The target is an anti-sigma factor antagonist from Pseudomonadota, or possibly one domain of it.

Target sequence: MMQVDVRDDAGIVLIEPTGDIDGKTAPDFQDQVLVRVQPGARIVLNLARVPFMSSAGLRSMLLIYREAKSRGAKVVLAQVNKDIRGSMSATGFLSFFVVCDSVQDGMREAGG

The starting design is a helical, 90-residue minibinder: SLEEAAAERREEKEIEVQDRLLRAIDKADKYVKKLGVSDKDFRKAHRAFLKILKKALKVFRKSDPDDEEAANKIVKKAKKDIKKVLKKID

Computed backbone of the complex, before any changes:
Amino acid sequence: MMQVDVRDDAGIVLIEPTGDIDGKTAPDFQDQVLVRVQPGARIVLNLARVPFMSSAGLRSMLLIYREAKSRGAKVVLAQVNKDIRGSMSATGFLSFFVVCDSVQDGMREAGG
Amino acid sequence: SLEEAAAERREEKEIEVQDRLLRAIDKADKYVKKLGVSDKDFRKAHRAFLKILKKALKVFRKSDPDDEEAANKIVKKAKKDIKKVLKKID
């Protein structure tokens, strides 16, 4: 099971997974994010402690985007390392997400 | 508006292709894992698969998104290219 820290900060949900998001961990990661993708939700997904994302993780991101779009929720990514940014760029859905260099910038972007 | 609806349909068609390609890569990643290669070699193979996906999406974006036969050919070619990478590892 993957460690995923979640807190609410001024109406913005900060989600902070730790470790690789791969075939073993992606289902749990996905479920923990999706339960917070409520209508109008504002979410910052901080990937600072995620070194690698497999195809299963990338598919989870695609599902998160589809659900967020469907519900009018906003998911902002923070601290995405170069390898994961490259993977998301290659899959054509990096542009689905605003990517911020810091959690603080991510919180500001998600809030408004 | 009709423009917004058309844009959403095009995006949905692209997402369907992205999902098909990622499913193919997921199978390939699992196969590479079963071979017992190092983490470094696994990540190298994974990056090669993602380059194949990127190329396939470039072709798809220049095609008619409602042309299902073209989309199927694009995915089929990407799967063939993935198999070539797997043969080099195996």

The target's site combines hydrophobic residues (F52, L58, L62, F93, F96), small polar ones (S55, T91) and positive charges (R59, R66, K69). All structures and outcomes here are computed predictions, not measurements. Each variant is made from the running best and compared with it. Residues belong to the binder unless marked as the target's.

## Variant 1: D26N, K33R

In helix 1, D26 hydrogen-bonds to target S55, while K33 has no stable contact. The variant is predicted to enhance affinity and becomes the running best. N26 keeps the same bonds and R33 finds no lasting partner, so the contacts do not explain the gain.

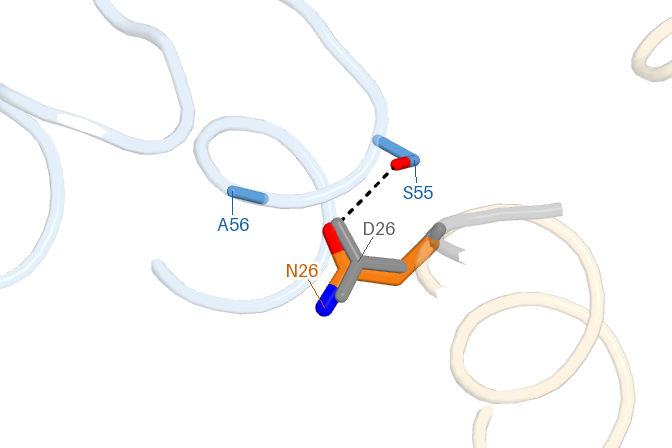
D26N beside target S55 and A56, with the old side chain gray, the new one orange and target residues blue. In every panel, a dashed line is a polar contact in that particular model; only those that persist from model to model count as bonds in the text.

## Variant 2: R23E, L57Q

R23 in helix 1 lies against target R59 despite their like charges, and L57 in helix 2 touches target T91. With both changes in place, predicted binding is far weaker. E23 forms no salt bridge, Q57 hydrogen-bonds to the backbone of target T91, and Q18 loses its bond to target G92. Lost packing at either changed position may be responsible.

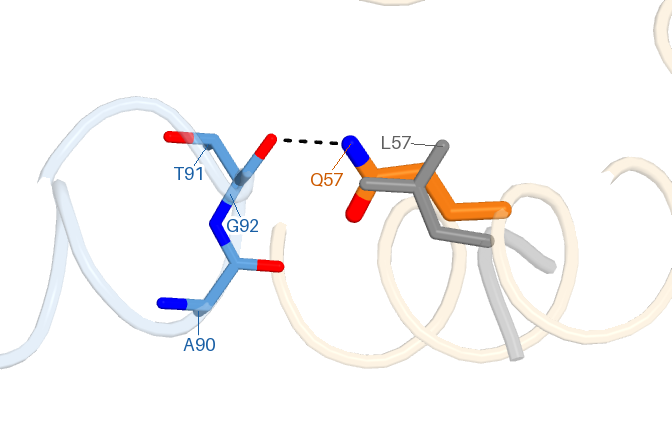
L57Q beside target A90, T91 and G92.

## Variant 3: V59A

This change shortens a helix 2 residue with no stable target contact, and modelled affinity holds steady. A59 also stays off the interface, probably explaining the tie. Ties are not carried forward.

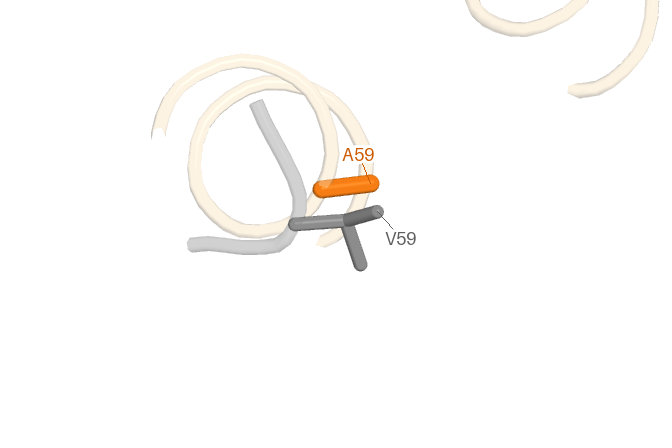
V59A, with no target residue near enough to show.

## Variant 4: E8V, N26T

In helix 1, E8 forms a salt bridge with target K69, and N26 hydrogen-bonds to target S55. Against the running best, predicted binding is weaker. Valine cannot pair with a charge, and T26 keeps the side-chain bond but loses the one from its backbone. Helix 2 also loses contact with target F52 and D20. Any of these losses could contribute.

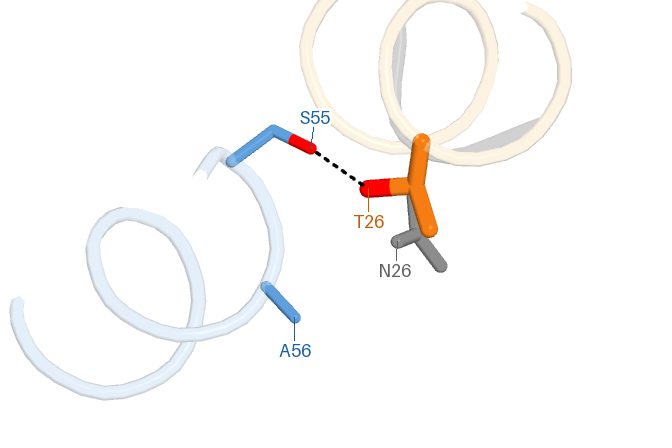
N26T beside target S55 and A56.

## Variant 5: E68K

E68, in helix 3, has no lasting target partner. This variant is expected to bind about as tightly as the running best. K68 has none either, so the charge reversal probably goes unfelt.

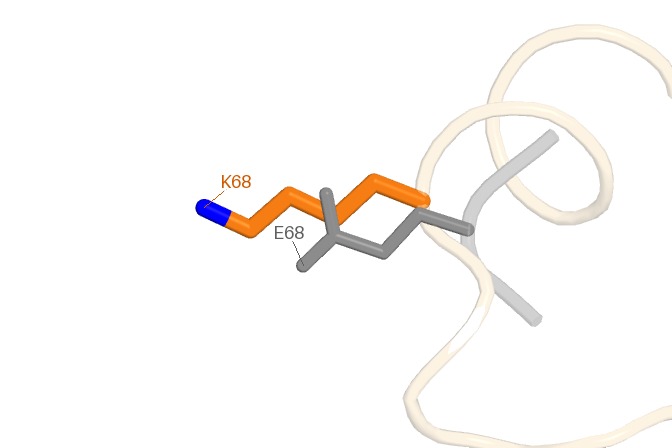
E68K, with no target residue close enough to draw.

## Variant 6: L22I, K27A

In helix 1, L22 rests against target L58 and R59, while K27 makes no stable contact. The pair is predicted to enhance affinity and is carried forward. I22 additionally reaches target S55 and F93, and A27 stays uninvolved. Isoleucine's branching may fit better, offsetting hydrogen bonds lost at Q18 and N26, but neither change is tested alone.

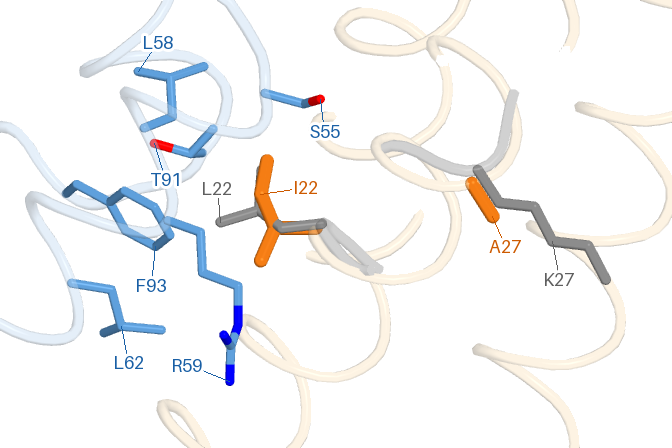
L22I and K27A with target S55, L58, R59 and F93.

## Variant 7: L50F

L50, in helix 2, touches target L58 and S87. With L50F in place, computed binding is about the same. The ring adds target S55, A90 and T91, but E8, E11 and H46 lose packing, perhaps cancelling the benefit.

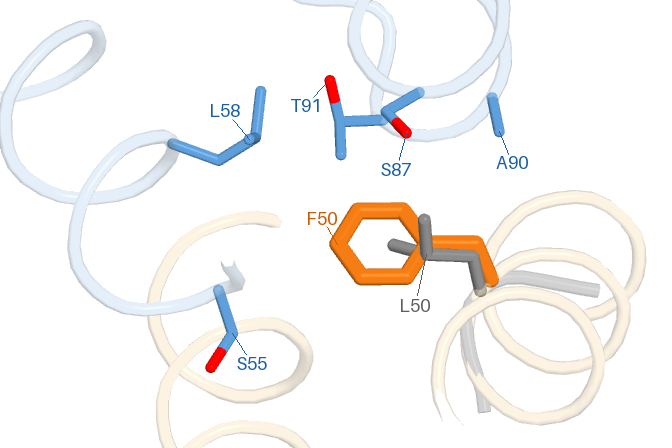
L50F among target S55, L58, S87, A90 and T91.

## Variant 8: E8W, R23Y

Aromatics replace E8, which pairs with target K69, and R23, which leans on target R59. Predicted affinity falls. W8 touches target K69 without a salt bridge, Y23 only grazes target R59, and R43 loses its bridge to target D20. Both variants that remove E8's charge fare worse, suggesting it helps, though neither isolates it.

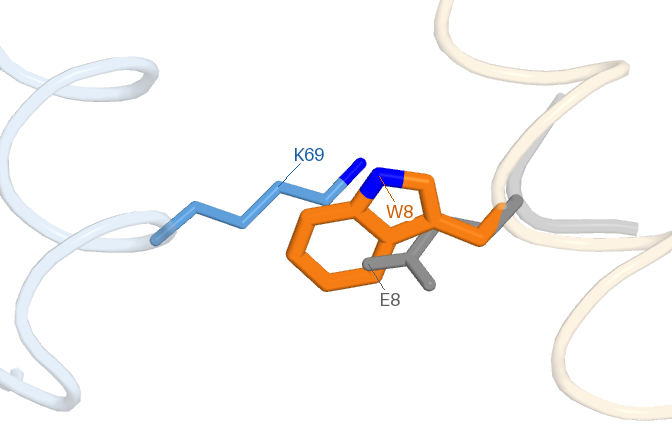
E8W beside target K69.

## Variant 9: I15Y, L53V

I15 in helix 1 nestles among target L62, Y65, R66 and F96, and L53 in helix 2 meets target T91. This variant is predicted to bind far less tightly. V53 still reaches target T91, but Y15 loses target Y65 and F96, and E8 loses target K69. Tyrosine may be too bulky here, although the shorter valine could also contribute.

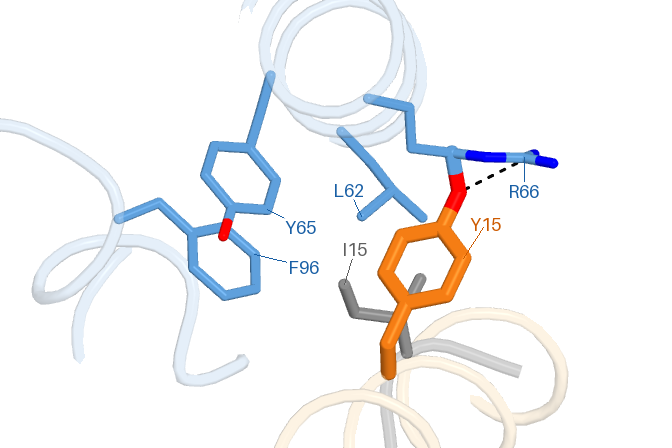
I15Y among target L62, Y65, R66 and F96.

## Variant 10: D19Q, L50K

D19 in helix 1 pairs with target R59 and touches target L62, while L50 contacts target L58 and S87. The variant is predicted to lower affinity sharply. No reliable binding arrangement emerges, so new contacts cannot be read. Removing a salt bridge and burying a charge are both plausible causes.

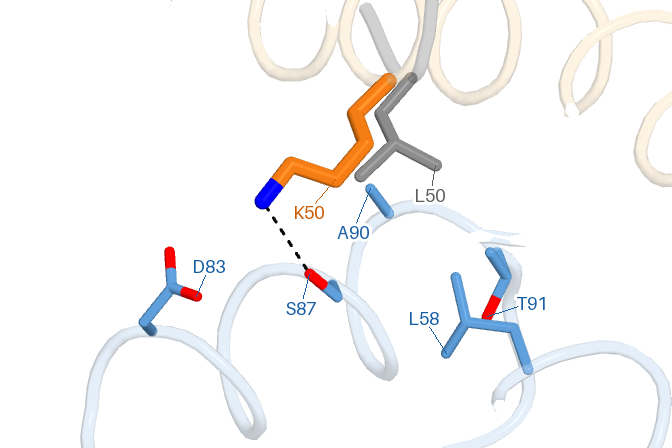
L50K with target L58, D83, S87, A90 and T91.

## Variant 11: D29N, L53K

D29 in helix 1 hydrogen-bonds to target S55, and L53 sits against target T91. With these changes in place, predicted binding is far weaker. The binder cannot be placed with confidence. Lysine may be costly where leucine was packed, though D29N could matter too.

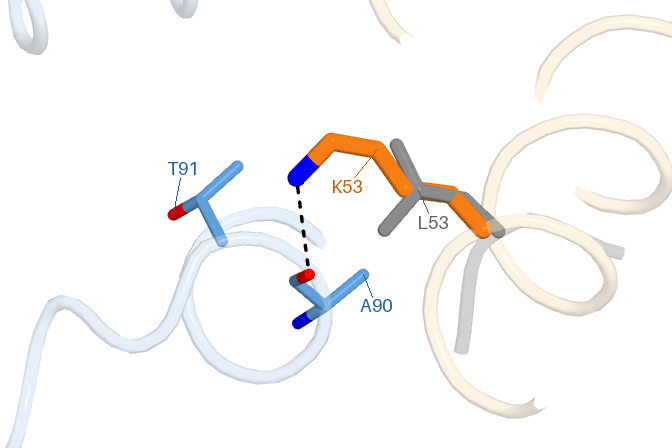
L53K beside target A90 and T91.

## Variant 12: Q18F

Phenylalanine replaces Q18 in helix 1, which hydrogen-bonds to the backbone of target T91 and touches target F93. Modelled affinity falls steeply. The ring contacts target L62, T91 and F93 but cannot make that bond, and E8's salt bridge also disappears. Extra hydrophobic contact apparently cannot make up for depriving a backbone group of its partner.

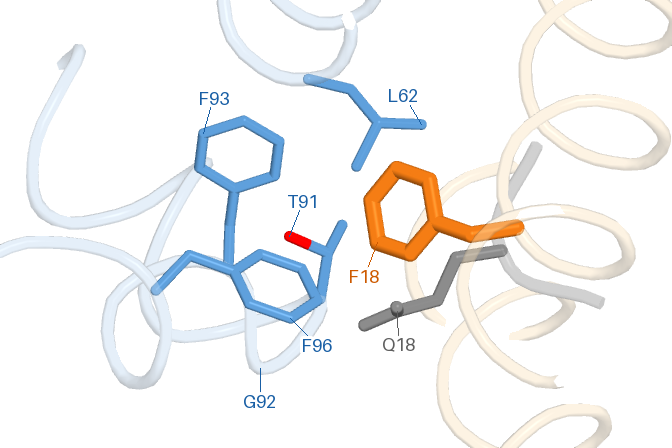
Q18F among target L62, T91, G92 and F93.

## Variant 13: L53K, K54V

These helix 2 neighbours touch target T91 and A90, respectively. Against the running best, predicted binding is far weaker, with no dependable arrangement of the complex. Both variants containing L53K behave this way, which casts suspicion on the lysine without isolating it.

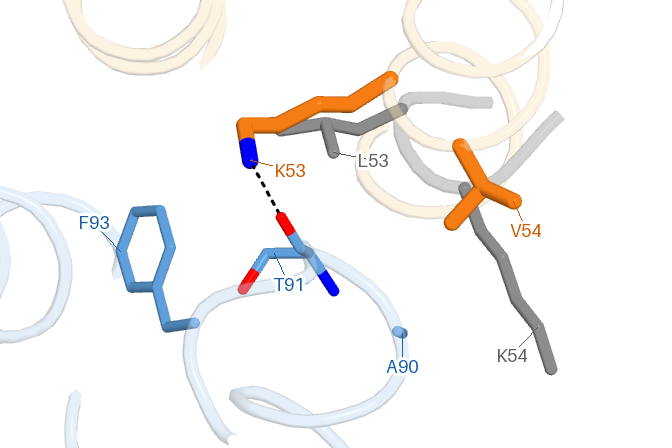
L53K and K54V with target A90, T91 and F93.

## Variant 14: D29E

D29 hydrogen-bonds to target S55. The glutamate variant is predicted to bind more tightly and becomes the running best. E29 keeps that bond, adds one to the serine's backbone and packs against it. Nearby, N26 regains its backbone bond and H46 bonds to the backbone of target M53. The charge is unchanged, so longer reach is the likely reason.

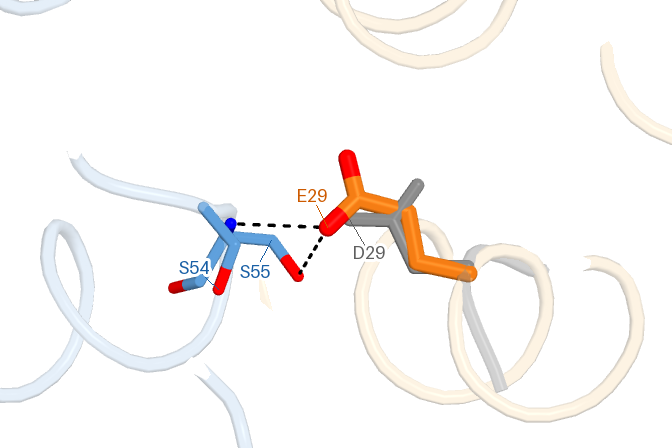
D29E beside target S54 and S55.

## Variant 15: K54R

K54 lies against target A90. The change is predicted to preserve affinity. R54 makes the same contact, suggesting that either long, positive side chain serves, although E8's salt bridge is lost.

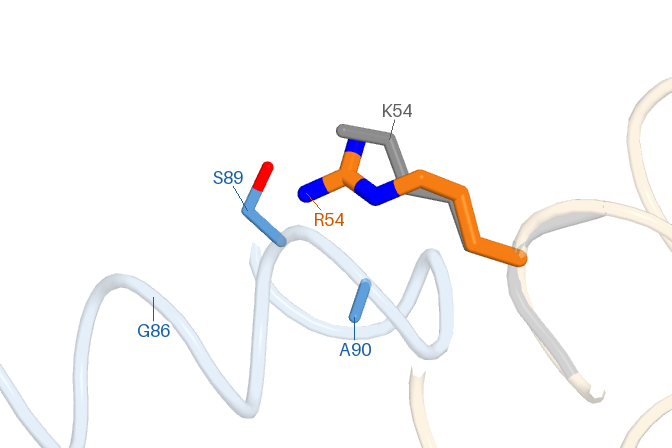
K54R near target G86, S89 and A90.

## Variant 16: E29Y, K54M

E29 bonds to both side chain and backbone of target S55, and K54 touches target A90. With both changes in place, computed binding is far weaker. The binder's placement becomes uncertain. Tyrosine probably cannot reproduce glutamate's bonds, but methionine's share is unknown.

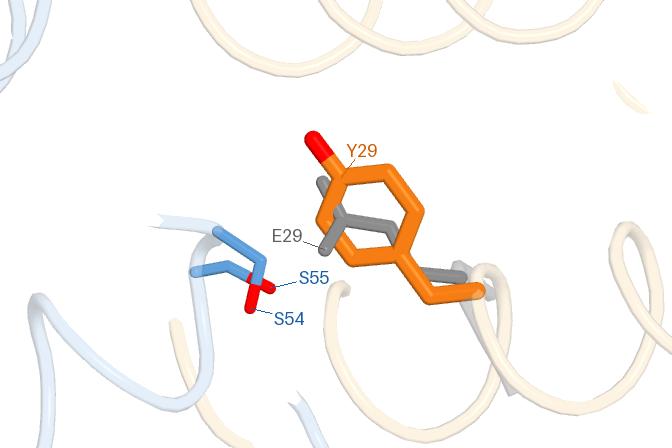
E29Y beside target S54 and S55.

## Variant 17: I15M, R43S

I15 contacts target L62, Y65, R66 and F96, while R43 in helix 2 pairs with target D20 and touches target F52. Predicted affinity holds steady. Flexible M15 keeps isoleucine's partners, whereas S43 loses the salt bridge and only brushes target F52. That bridge seems dispensable, unless methionine compensates.

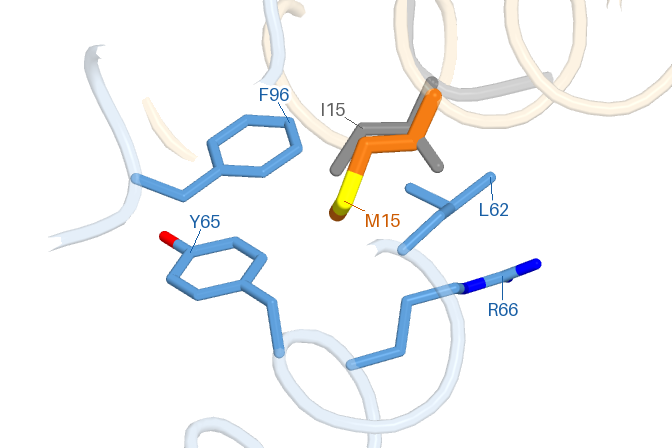
I15M among target L62, Y65, R66 and F96.

## Variant 18: E29W, L53V

E29 hydrogen-bonds to target S55, and L53 meets target T91. Against the running best, predicted binding is far weaker. V53 keeps its contact, but W29 finds no stable partner and N26's bonds rearrange. Lost bonding to target S55 is a likely cause, though L53V also appears in the steep drop of variant 9.

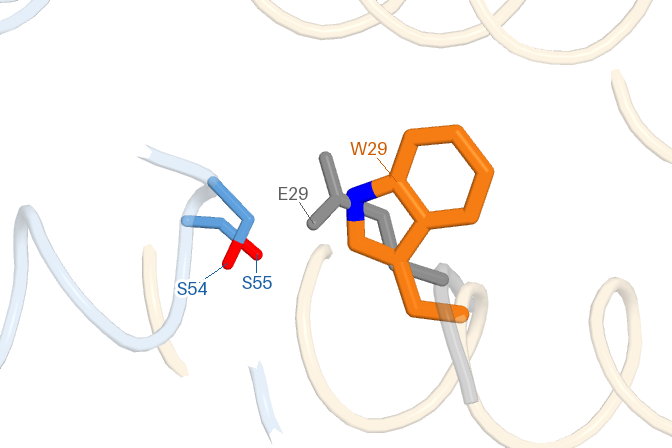
E29W beside target S54 and S55.

## The final design and the target's preferences

The overall best is variant 14, carrying L22I, D26N, K27A, D29E and K33R. Its interface is confidently modelled, and it is predicted to bind far better than the start.

Final sequence: SLEEAAAERREEKEIEVQDRLIRAINAAEKYVRKLGVSDKDFRKAHRAFLKILKKALKVFRKSDPDDEEAANKIVKKAKKDIKKVLKKID

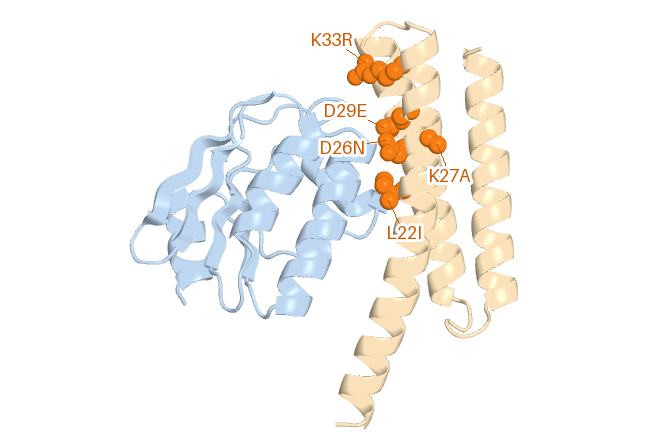
The whole final complex, with the target pale blue, the binder pale orange and side chains that differ from the start as orange spheres.

The predictions favor hydrogen bonds at two places: from Q18 to the backbone of target T91, and from N26 and E29 to target S55. Single changes support glutamine at 18 and glutamate at 29 most directly.

They also favor medium-sized hydrophobic side chains: isoleucine or methionine at 15 by target L62 and F96, isoleucine at 22 and leucine or phenylalanine at 50 by target L58, and leucine at 53 on target T91. Acidic E8, E11, E12 and D19 complement target K69, R66 and R59, while F42 and H46 cover target F52.

The predictions argue against phenylalanine at 18 and, less certainly because the changes come in pairs, against aromatics at 15 or 29, lysine at 50 or 53, and valine at 53. Added contacts appear to help most when they leave the existing hydrogen bonds and packing largely intact.